# Side-chain swaps in a minibinder against a leucine-rich repeat protein

The starting design was a helical minibinder of 79 residues, modelled with its first and fourth helices lying against a leucine-rich repeat domain-containing protein from Bacilli. Every structure and effect described here was computed, and none was measured.

Target sequence: MTNYYNRKFSTIEKKCVTISDYAFEEEIILQCTQLSETQFPKQSERRKVVNDWIDFLTKHPKALKKIHCTSRMNQKLFDAICCQENLEEFGIKWGMYPDITKIVNLRKLKYLSLTSGASLKDISPLGELNQLEVLILSTVGAEDYLPLKNLTKLKQLGLHSGMDNTLMVNTLAFLSELKDLRNFHTTGFRLENGDYNPVLSLEKIEYLSVNMPDYDWKIWNPLFAKKFANIPLNMHYLL

Starting binder: MTKRHIEVFLDDLGDVEEYYTKKEREKLQELIEKGEKIETKEDLEKVAKELRKLKKILNKKYAKDVPLLRDIIKRYSKI

Here is the predicted structure of the unmutated complex.
């Protein structure tokens, strides 16, 4: 088993589809959308499943410490989850939720994974979560990553594209403020200014996976190999 | 295609594993373990080849009924 490549969310045993599956656990997997059409043949039934969760999450703000959402997220459900004041761990694998401003309510959040499409362009609310220890951003449409400089307790950062696109990042300058960072990993990544020196400034790195195109790899690989000789280092040049 | 793409696809396939047979779940677990051990491009292609076979089986048997599985397979269609 390795922690170097994948964000390690807690293993959660309880999976909930409908609100009737919920038995007051503090940690759940939520899969309340994209339901089996044999088990939920009417669209109104499928809509009610989601709405019952939205109502519960809004009305019971201290219910959950951990939630992993494994099916399509929408804006209303995202906002409802952000009512959960005790949330320490929040993961989303699917969906469109362009407005994450309400995430600032999650003052106990330590572990966050957001998978969204191009519609999530403004990640500045994440800069308010200065207690975060792990952040994984996958397939977001953000162009400005400077707000992440405020996450000075961050120990793991992942920045990933999907298979069909490239994650375009103007600069890694924000990394210079992340003095506690131990794990930095990327896929499908393109650095527009070509300056990887902020990665070289990281003093506590225990695992490094920085995908580079050939032209960057030829310049930076010797420096990375020398600086990081004693840690797992994956440049993903071959792919 | 990267090692992470393989690992995330395998993890996502696990989200709907209650629909699979025991044999299919065992194959999924085998591939998850192999995916963690990918170190070379040759390793990557070997795992990807086996994963494509599983993807085809799961798609044929379950994707019509389960929209989440359809979207998982679509997201990783290039594997």
């Amino acid at each position: 088993m390795t922690n170097y490549y994948n964000r390690k969310f807690s293993t959660i045993e309880k999976k909930c589809v409908t609100i009737s599956d919920y038995a007051f656990e503090e940690e759940i997997i939520l899969q309340c959308t994209q339901l089996s059409e044999t088990q939920f043949p009417k669209q109104s039934e499928r809509r009610k499943v989601v709405n019952d969760w939205i109502d519960f999450l809004t009305k019971h703000p201290k219910a959950l410490k951990k939630i992993h959402c494994t099916s399509r997220m929408n804006q209303k459900l995202f906002d409802a989850i952000c009512c959960q004041e005790n949330l320490e761990e929040f993961g989303i694998k699917w969906g469109m939720y362009p407005d994450i401003t309400k995430i600032v309510n999650l003052r106990k959040l330590k572990y966050l994974s957001l998978t969204s499409g191009a519609s999530l362009k403004d990640i500045s609310p994440l800069g308010e979560l200065n207690q975060l220890e792990v952040l994984i951003l996958s397939t977001v449409g953000a162009e400005d990553y400077l707000p992440l400089k405020n996450l000075t307790k961050l120990k793991q950062l992942g920045l990933h594209s999907g298979m069909d696109n490239t994650l375009m990042v103007n600069t890694l300058a924000f990394l210079s403020e992340l003095k506690d960072l131990r794990n930095f990993h990327t896929t499908g990544f393109r650095l527009e200014n070509g300056d990887y020196n902020p990665v070289l400034s990281l003093e506590k790195i225990e695992y490094l996976s920085v995908n580079m195109p050939d032209y960057d790899w030829k310049i930076w690989n010797p420096l990375f190999a020398k600086k990081f000789a004693n840690i797992p280092l994956n440049m993903h040049y071959l792919l | 295609m990267t090692k992470r793409h393989i690992e995330v696809f395998l993890d996502d396939l696990g989200d709907v594993e209650e629909y699979y047979t025991k044999k299919e779940r065992e194959k999924l677990q085998e591939l998850i373990e192999k995916g963690e051990k990918i170190e070379t491009k040759e390793d990557l292609e070997k795992v990807a080849k086996e994963l494509r076979k599983l993807k085809k089986i799961l798609n044929k048997k379950y994707a019509k009924d389960v929209p989440l599985l359809r979207d998982i397979i679509k997201r990783y269609s290039k594997i």

On the binder's helix 1, D11, D12 and D15 formed salt bridges with target K93, and E18 paired with target K15. Binder R4 hydrogen-bonded to target H160. On helix 4, binder L68 lay among target Q31, Q34, S71 and W94, while D71 engaged target Q34 and R72. Both ends of the binder gathered around target M163, with binder K78 pairing with the neighbouring target D164.

Each step made two swaps in the running best, and they were carried forward only if the prediction improved.

## Step 1: L68→F and R75→K

With L68→F and R75→K, predicted affinity fell. The phenylalanine kept the leucine's neighbours and also reached target T70. The lysine still lay against target W94 but lacked the arginine's hydrogen bond to the backbone of target K93. Elsewhere, binder D65, P67 and Y76 each gave up a contact, so the bulkier ring may have nudged the binder out of place.

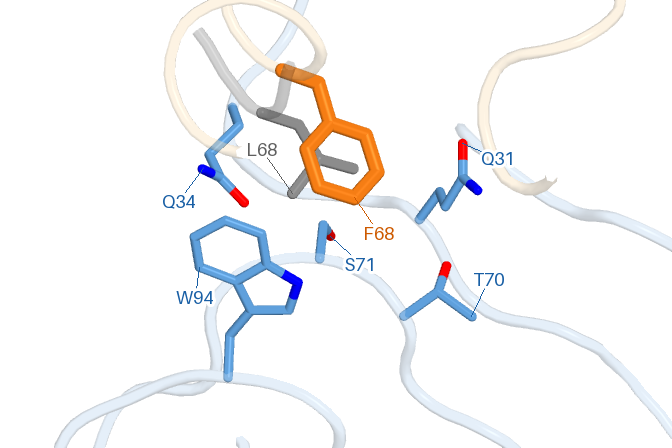
L68→F beside target Q31, Q34, T70, S71 and W94, with the old side chain in gray, the new one in orange and target residues in blue. Here and below, any dashes link polar atoms that lie close in one sampled model; the description keeps to bonds found in a majority of the models.

## Step 2: L68→Y and I79→M

The swaps L68→Y and I79→M produced a large predicted loss. The binder could no longer be placed reliably, so there were no new contacts to interpret. Both its leucine near target W94 and its terminal isoleucine against target M163 had been replaced, and the damage could not be assigned to either.

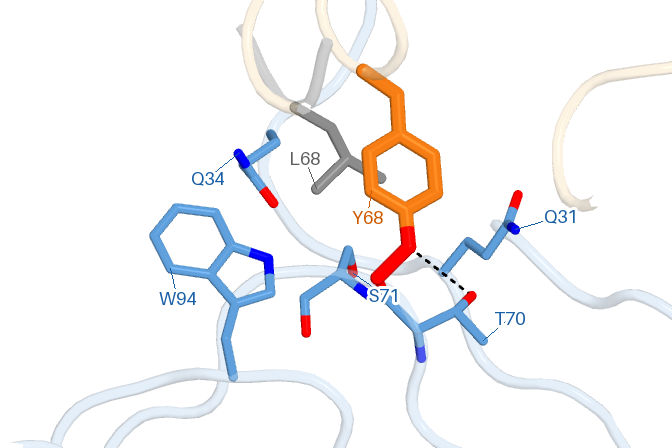
L68→Y with target Q31, Q34, T70, S71 and W94.

## Step 3: P67→A and L68→Y

Predicted binding was weaker with P67→A and L68→Y. This time the tyrosine could be placed: it hydrogen-bonded to the backbone of target T70 but lost the leucine's contact with target Q31. The alanine kept target Q34 and let go of E37. The new hydrogen bond apparently did not pay for the altered fit, or for losing a rigid proline near the start of helix 4.

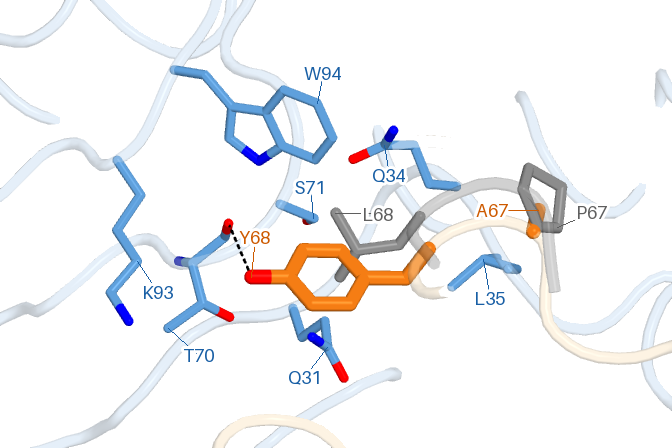
P67→A and L68→Y near target Q31, Q34, L35, T70 and W94.

## Step 4: D11→E and D12→A

The predicted effect of D11→E with D12→A was strongly negative, and no dependable binding position emerged. Both aspartates had formed salt bridges with target K93. Glutamate preserves the charge on a longer arm, whereas alanine removes it, which made the swap at binder position 12 the likelier cause.

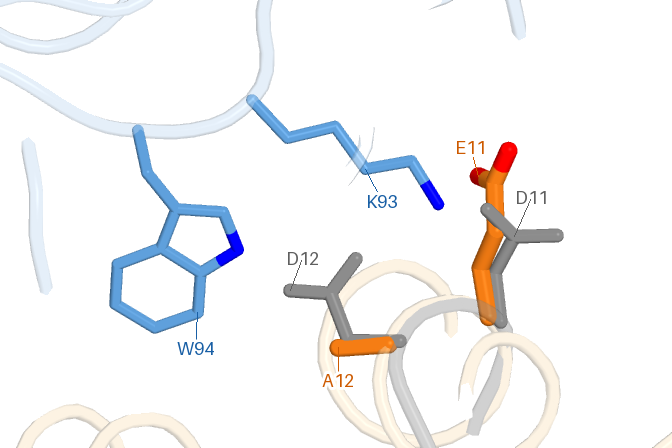
D11→E and D12→A, laid onto the earlier design's pose, near target K93 and W94.

## Step 5: R4→W and V8→Q

Predicted affinity rose with R4→W and V8→Q. The arginine had engaged only target H160, whereas the tryptophan spread across target Y5, I136, H160, H185 and T187. A broad, flat ring plausibly suits this patch of aromatic and branched side chains, burying surface that the arginine had left uncovered.

The glutamine only grazed target R7, where the valine had made no lasting contact. Nearby, binder T2 reached target L239, and binder H5 gained contact with target G162 and a hydrogen bond to the backbone of S161. The contacts pointed to the tryptophan, although it was not tested alone. Both swaps entered the running best.

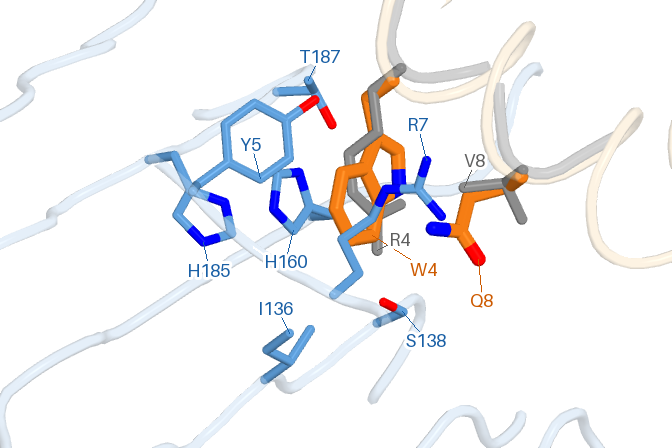
R4→W and V8→Q with target Y5, R7, I136, H160, H185 and T187.

## Step 6: Q8→A and R75→V

Combining Q8→A with R75→V gave a predicted loss. The alanine skimmed target R7 as the glutamine had, and the valine still met target W94, though binder H5 slipped off target G162. Valine offers an aromatic ring less surface than arginine does, has no positive charge to attract it, and is less comfortable in a helix. Any of these might have mattered, but the contacts changed too little to say.

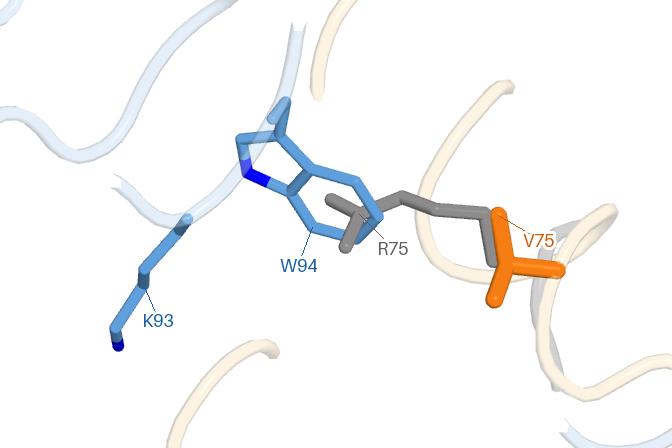
R75→V beside target K93 and W94.

## Step 7: Q8→N and L68→F

For Q8→N together with L68→F, the predicted effect was negative. The shorter asparagine made no lasting contact with the target. The phenylalanine again added target T70, while binder D71 lost its salt bridge to target R72, binder P67 left target L35, and binder Y76 left target M163. As in step 1, a larger residue at position 68 came with losses along helix 4, consistent with crowding.

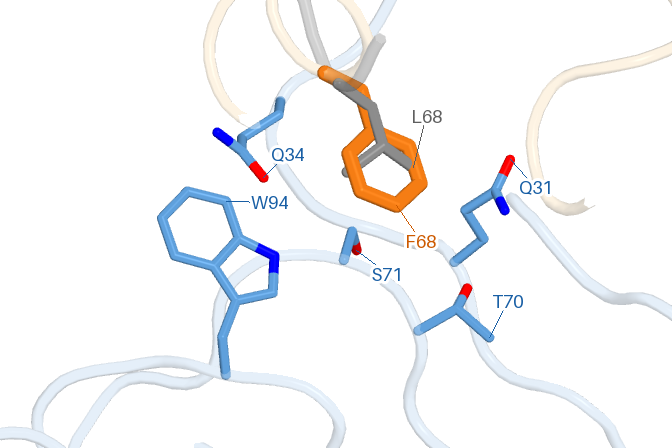
L68→F among target Q31, Q34, T70, S71 and W94.

## Step 8: D15→N and L68→F

D15→N and L68→F made predicted binding weaker. The neutral asparagine lost the salt bridge to target K93 and the backbone hydrogen bond to target Q31, although binder Q8 picked up a hydrogen bond to that lysine. The phenylalanine added target T70 and W94, while at the far end binder W4 lost target Y5 and binder T2 lost target L239. Once more, extra contact at position 68 did not bring a better design.

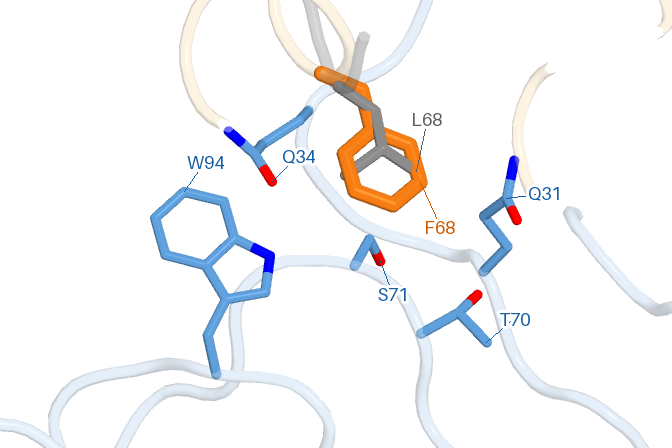
L68→F with target Q31, Q34, T70, S71 and W94 around it.

## Step 9: D15→L and K78→L

Predicted affinity was essentially unchanged by D15→L and K78→L, so neither was kept. Binder L15 gave up the salt bridge to target K93 but retained the backbone hydrogen bonds to target K15 and Q31 and the contact with T70. Binder L78 traded its predecessor's salt bridge with target D164 for contact with both M163 and D164. Either these charge pairs contributed little, or nonpolar contact made up for them. Lost charge at position 15 thus seemed an insufficient explanation for step 8.

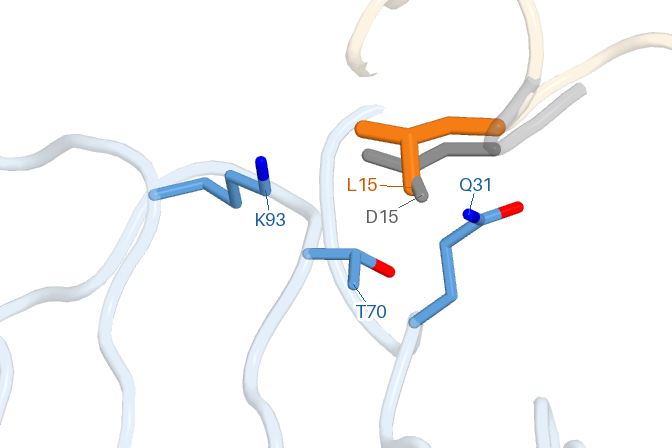
D15→L beside target Q31, T70 and K93.

## Step 10: W4→F and L68→V

The pair W4→F and L68→V had a neutral predicted effect and was set aside. The smaller ring held target Y5, H160 and T187 but no longer reached I136 or H185. The valine kept target Q31 and Q34 and lost S71, while binder P67 gained target S36. The central part of the aromatic contact seemed sufficient, and position 68 appeared to accept shrinking more readily than enlargement.

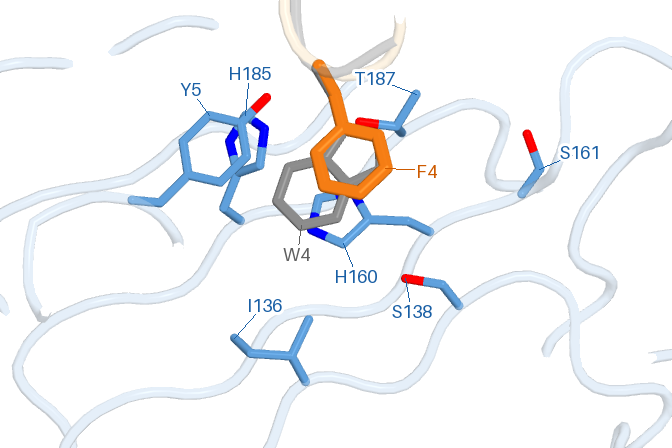
W4→F with target Y5, I136, H160, H185 and T187.

## Step 11: W4→Y and I32→M

Neither a predicted gain nor a loss came from W4→Y and I32→M, and the running best stood. Tyrosine covered the same target residues as phenylalanine had, and its hydroxyl allowed a hydrogen bond to target S138. Binder position 32, on helix 2, stayed clear of the target. Together with step 10, this suggested that an aromatic ring at position 4 mattered more than which ring it was.

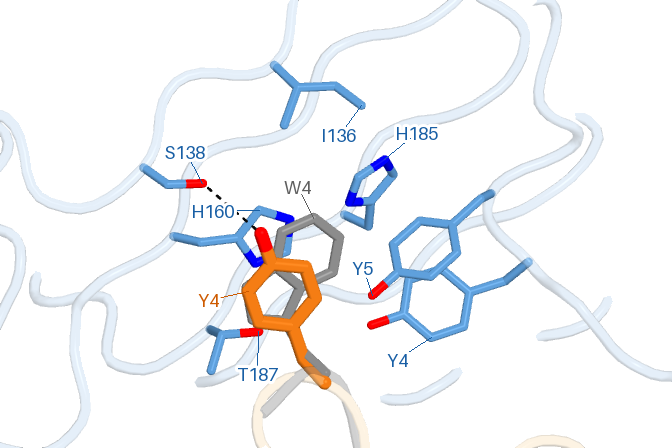
W4→Y with target Y5, I136, S138, H160, H185 and T187.

## Step 12: K61→N and A63→G

With K61→N and A63→G, predicted binding was stronger, and both swaps joined the running best. Neither position made steady contact with the target before or after, and the only change elsewhere was binder H5 leaving target G162, so the contacts did not explain the gain. Asparagine and glycine often suit helix ends and turns, and may have eased the passage from helix 3 into helix 4.

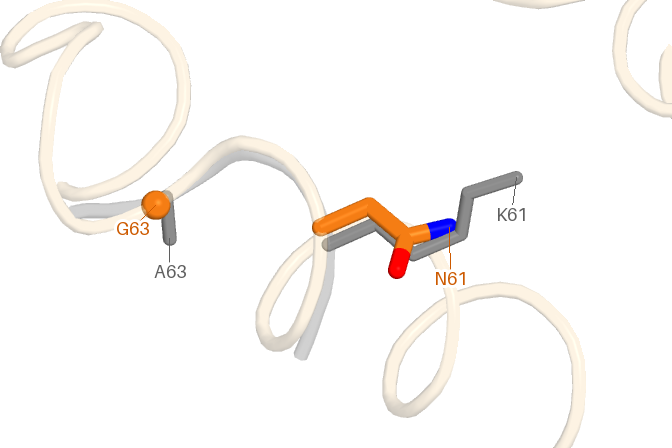
K61→N and A63→G, with no target residue close enough to be drawn.

## Step 13: D11→E and R75→K

D11→E and R75→K left predicted affinity about level and were not adopted. The glutamate preserved the salt bridge with target K93, and the lysine stayed against target W94. Binder E7 gained contact with target Y5, and binder I72 with W94. Each swap had earlier been part of a predicted loss, so their tolerance here, albeit in a changed binder, shifted suspicion toward D12→A in step 4 and L68→F in step 1.

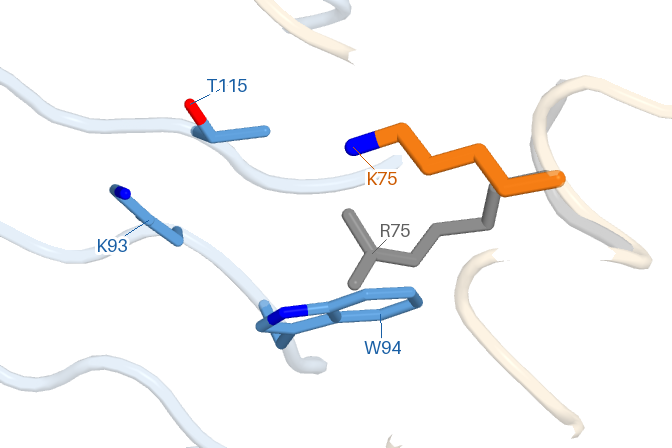
R75→K near target K93, W94 and T115.

## Step 14: D65→S and D71→Q

After D65→S and D71→Q, predicted binding was much the same, and both were dropped. Binder D65 had by now only a glancing contact with target S36, E37 and T38, so the serine, which brushed S36, had little to lose. The glutamine kept the hydrogen bond to target Q34 and reached W94, as did binder I72. A neutral hydrogen-bonding side chain apparently served as well as an acid at position 71.

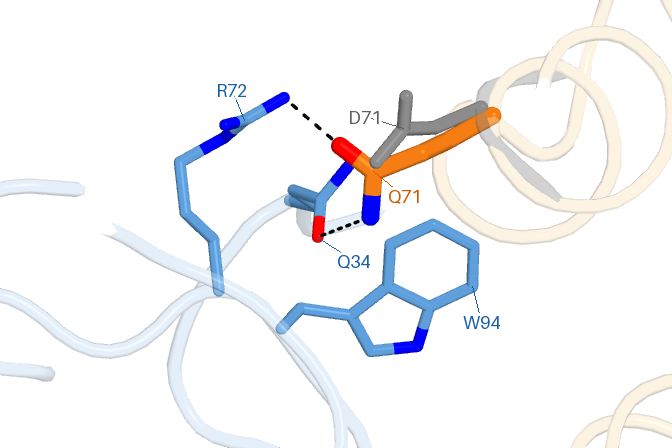
D71→Q beside target Q34, R72 and W94.

## Step 15: K41→I and D43→E

The swaps K41→I and D43→E brought a predicted gain. On helix 3, the lysine had only brushed target L239, whereas the isoleucine nestled against both L238 and L239 at the target's C-terminus. Binder L44 joined it against L238, binder K3 formed a backbone-to-backbone hydrogen bond with that residue, and binder H5 regained target G162.

A branched nonpolar side chain is a natural partner for two leucines and may have helped settle this tail against the binder. Position 43 made no lasting target contact in either form, though glutamate could have steadied the helix. Both swaps were carried forward.

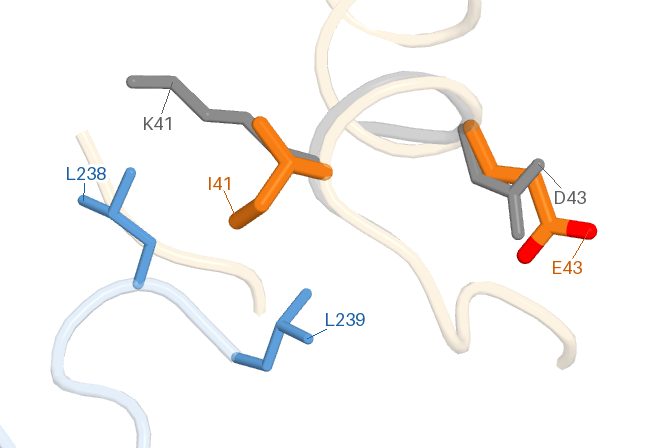
K41→I and D43→E near target L238 and L239.

## Step 16: L44→F and Y76→L

Predicted affinity fell with L44→F and Y76→L. The phenylalanine met target L238 just as the leucine had, adding bulk without a new partner. The leucine at position 76 only grazed target M163, where the tyrosine had rested firmly, and a new contact from binder M1 to that residue did not rescue the design. Methionine sits well against aromatic rings, so losing the tyrosine was a plausible cause, as was crowding at position 44.

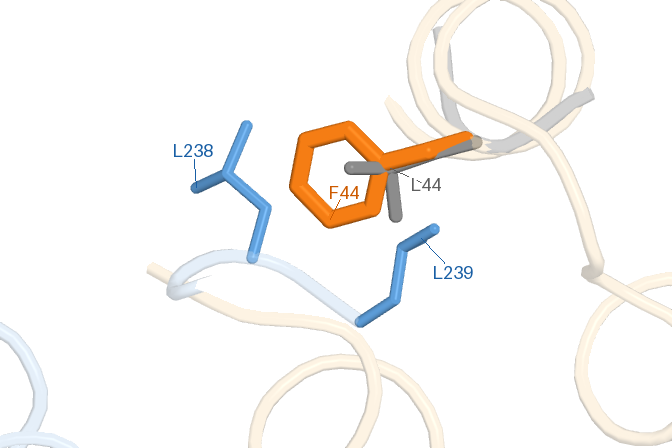
L44→F beside target L238 and L239.

## Step 17: Q8→D and K78→R

Q8→D with K78→R was strongly negative in its predicted effect, leaving the binder's position uncertain. The glutamine had only skimmed target Y5, and arginine could in principle have kept the lysine's salt bridge to target D164, so the old contacts offered little explanation. Aspartate is a poor helix former and would have added charge close to binder D11 and D12, but neither swap was isolated.

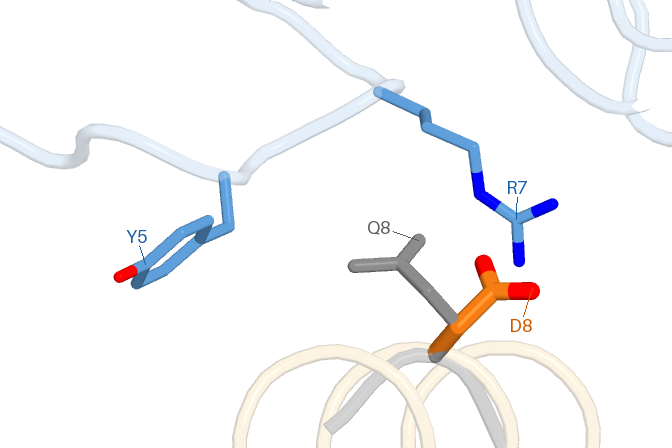
Q8→D, laid onto the earlier design's pose, near target Y5 and R7.

## The design with R4→W, V8→Q, K41→I, D43→E, K61→N and A63→G

The best design overall came from step 15 and combined the swaps of steps 5, 12 and 15. Its interface was modelled with confidence, and its predicted binding was far stronger than that of the starting design.

Final binder: MTKWHIEQFLDDLGDVEEYYTKKEREKLQELIEKGEKIETIEELEKVAKELRKLKKILNKNYGKDVPLLRDIIKRYSKI

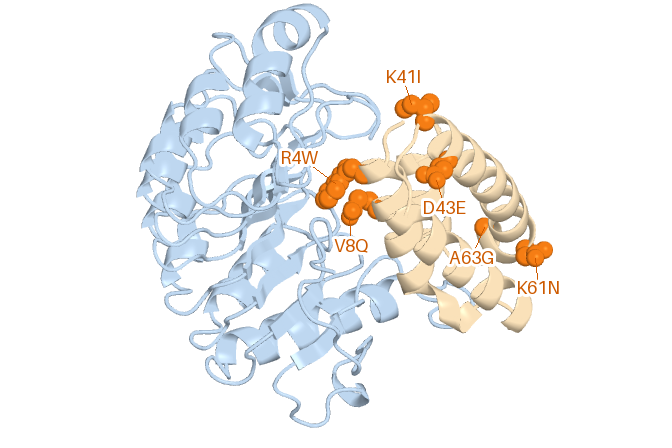
The whole final complex, with the target in pale blue, the binder in pale orange and the side chains that differ from the start as orange spheres.

## What this target wants from a binder

The predictions favored an aromatic ring at binder position 4, against target Y5, H160 and T187, with tryptophan, phenylalanine and tyrosine faring similarly. They also favored nonpolar side chains, I41 and L44, against the target's terminal leucines. Around target K93, they supported keeping the acids at binder positions 11 and 12, with glutamate acceptable at 11, while the charge at 15 appeared replaceable.

Along helix 4, the favored pattern was a modest aliphatic residue at 68, a hydrogen-bonding partner for target Q34 at 71, a long basic side chain against target W94 at 75, and Y76 with I79 against target M163. Away from the interface, N61 and G63 were favored as a pair.

The clearest thing to avoid was an aromatic residue at binder position 68, which accompanied a predicted loss every time. Removing the charge at 12, replacing Q8 with alanine, asparagine or aspartate, and combining F44 with L76 also fared poorly. Because every swap came with a partner, these preferences remain inferences from paired changes.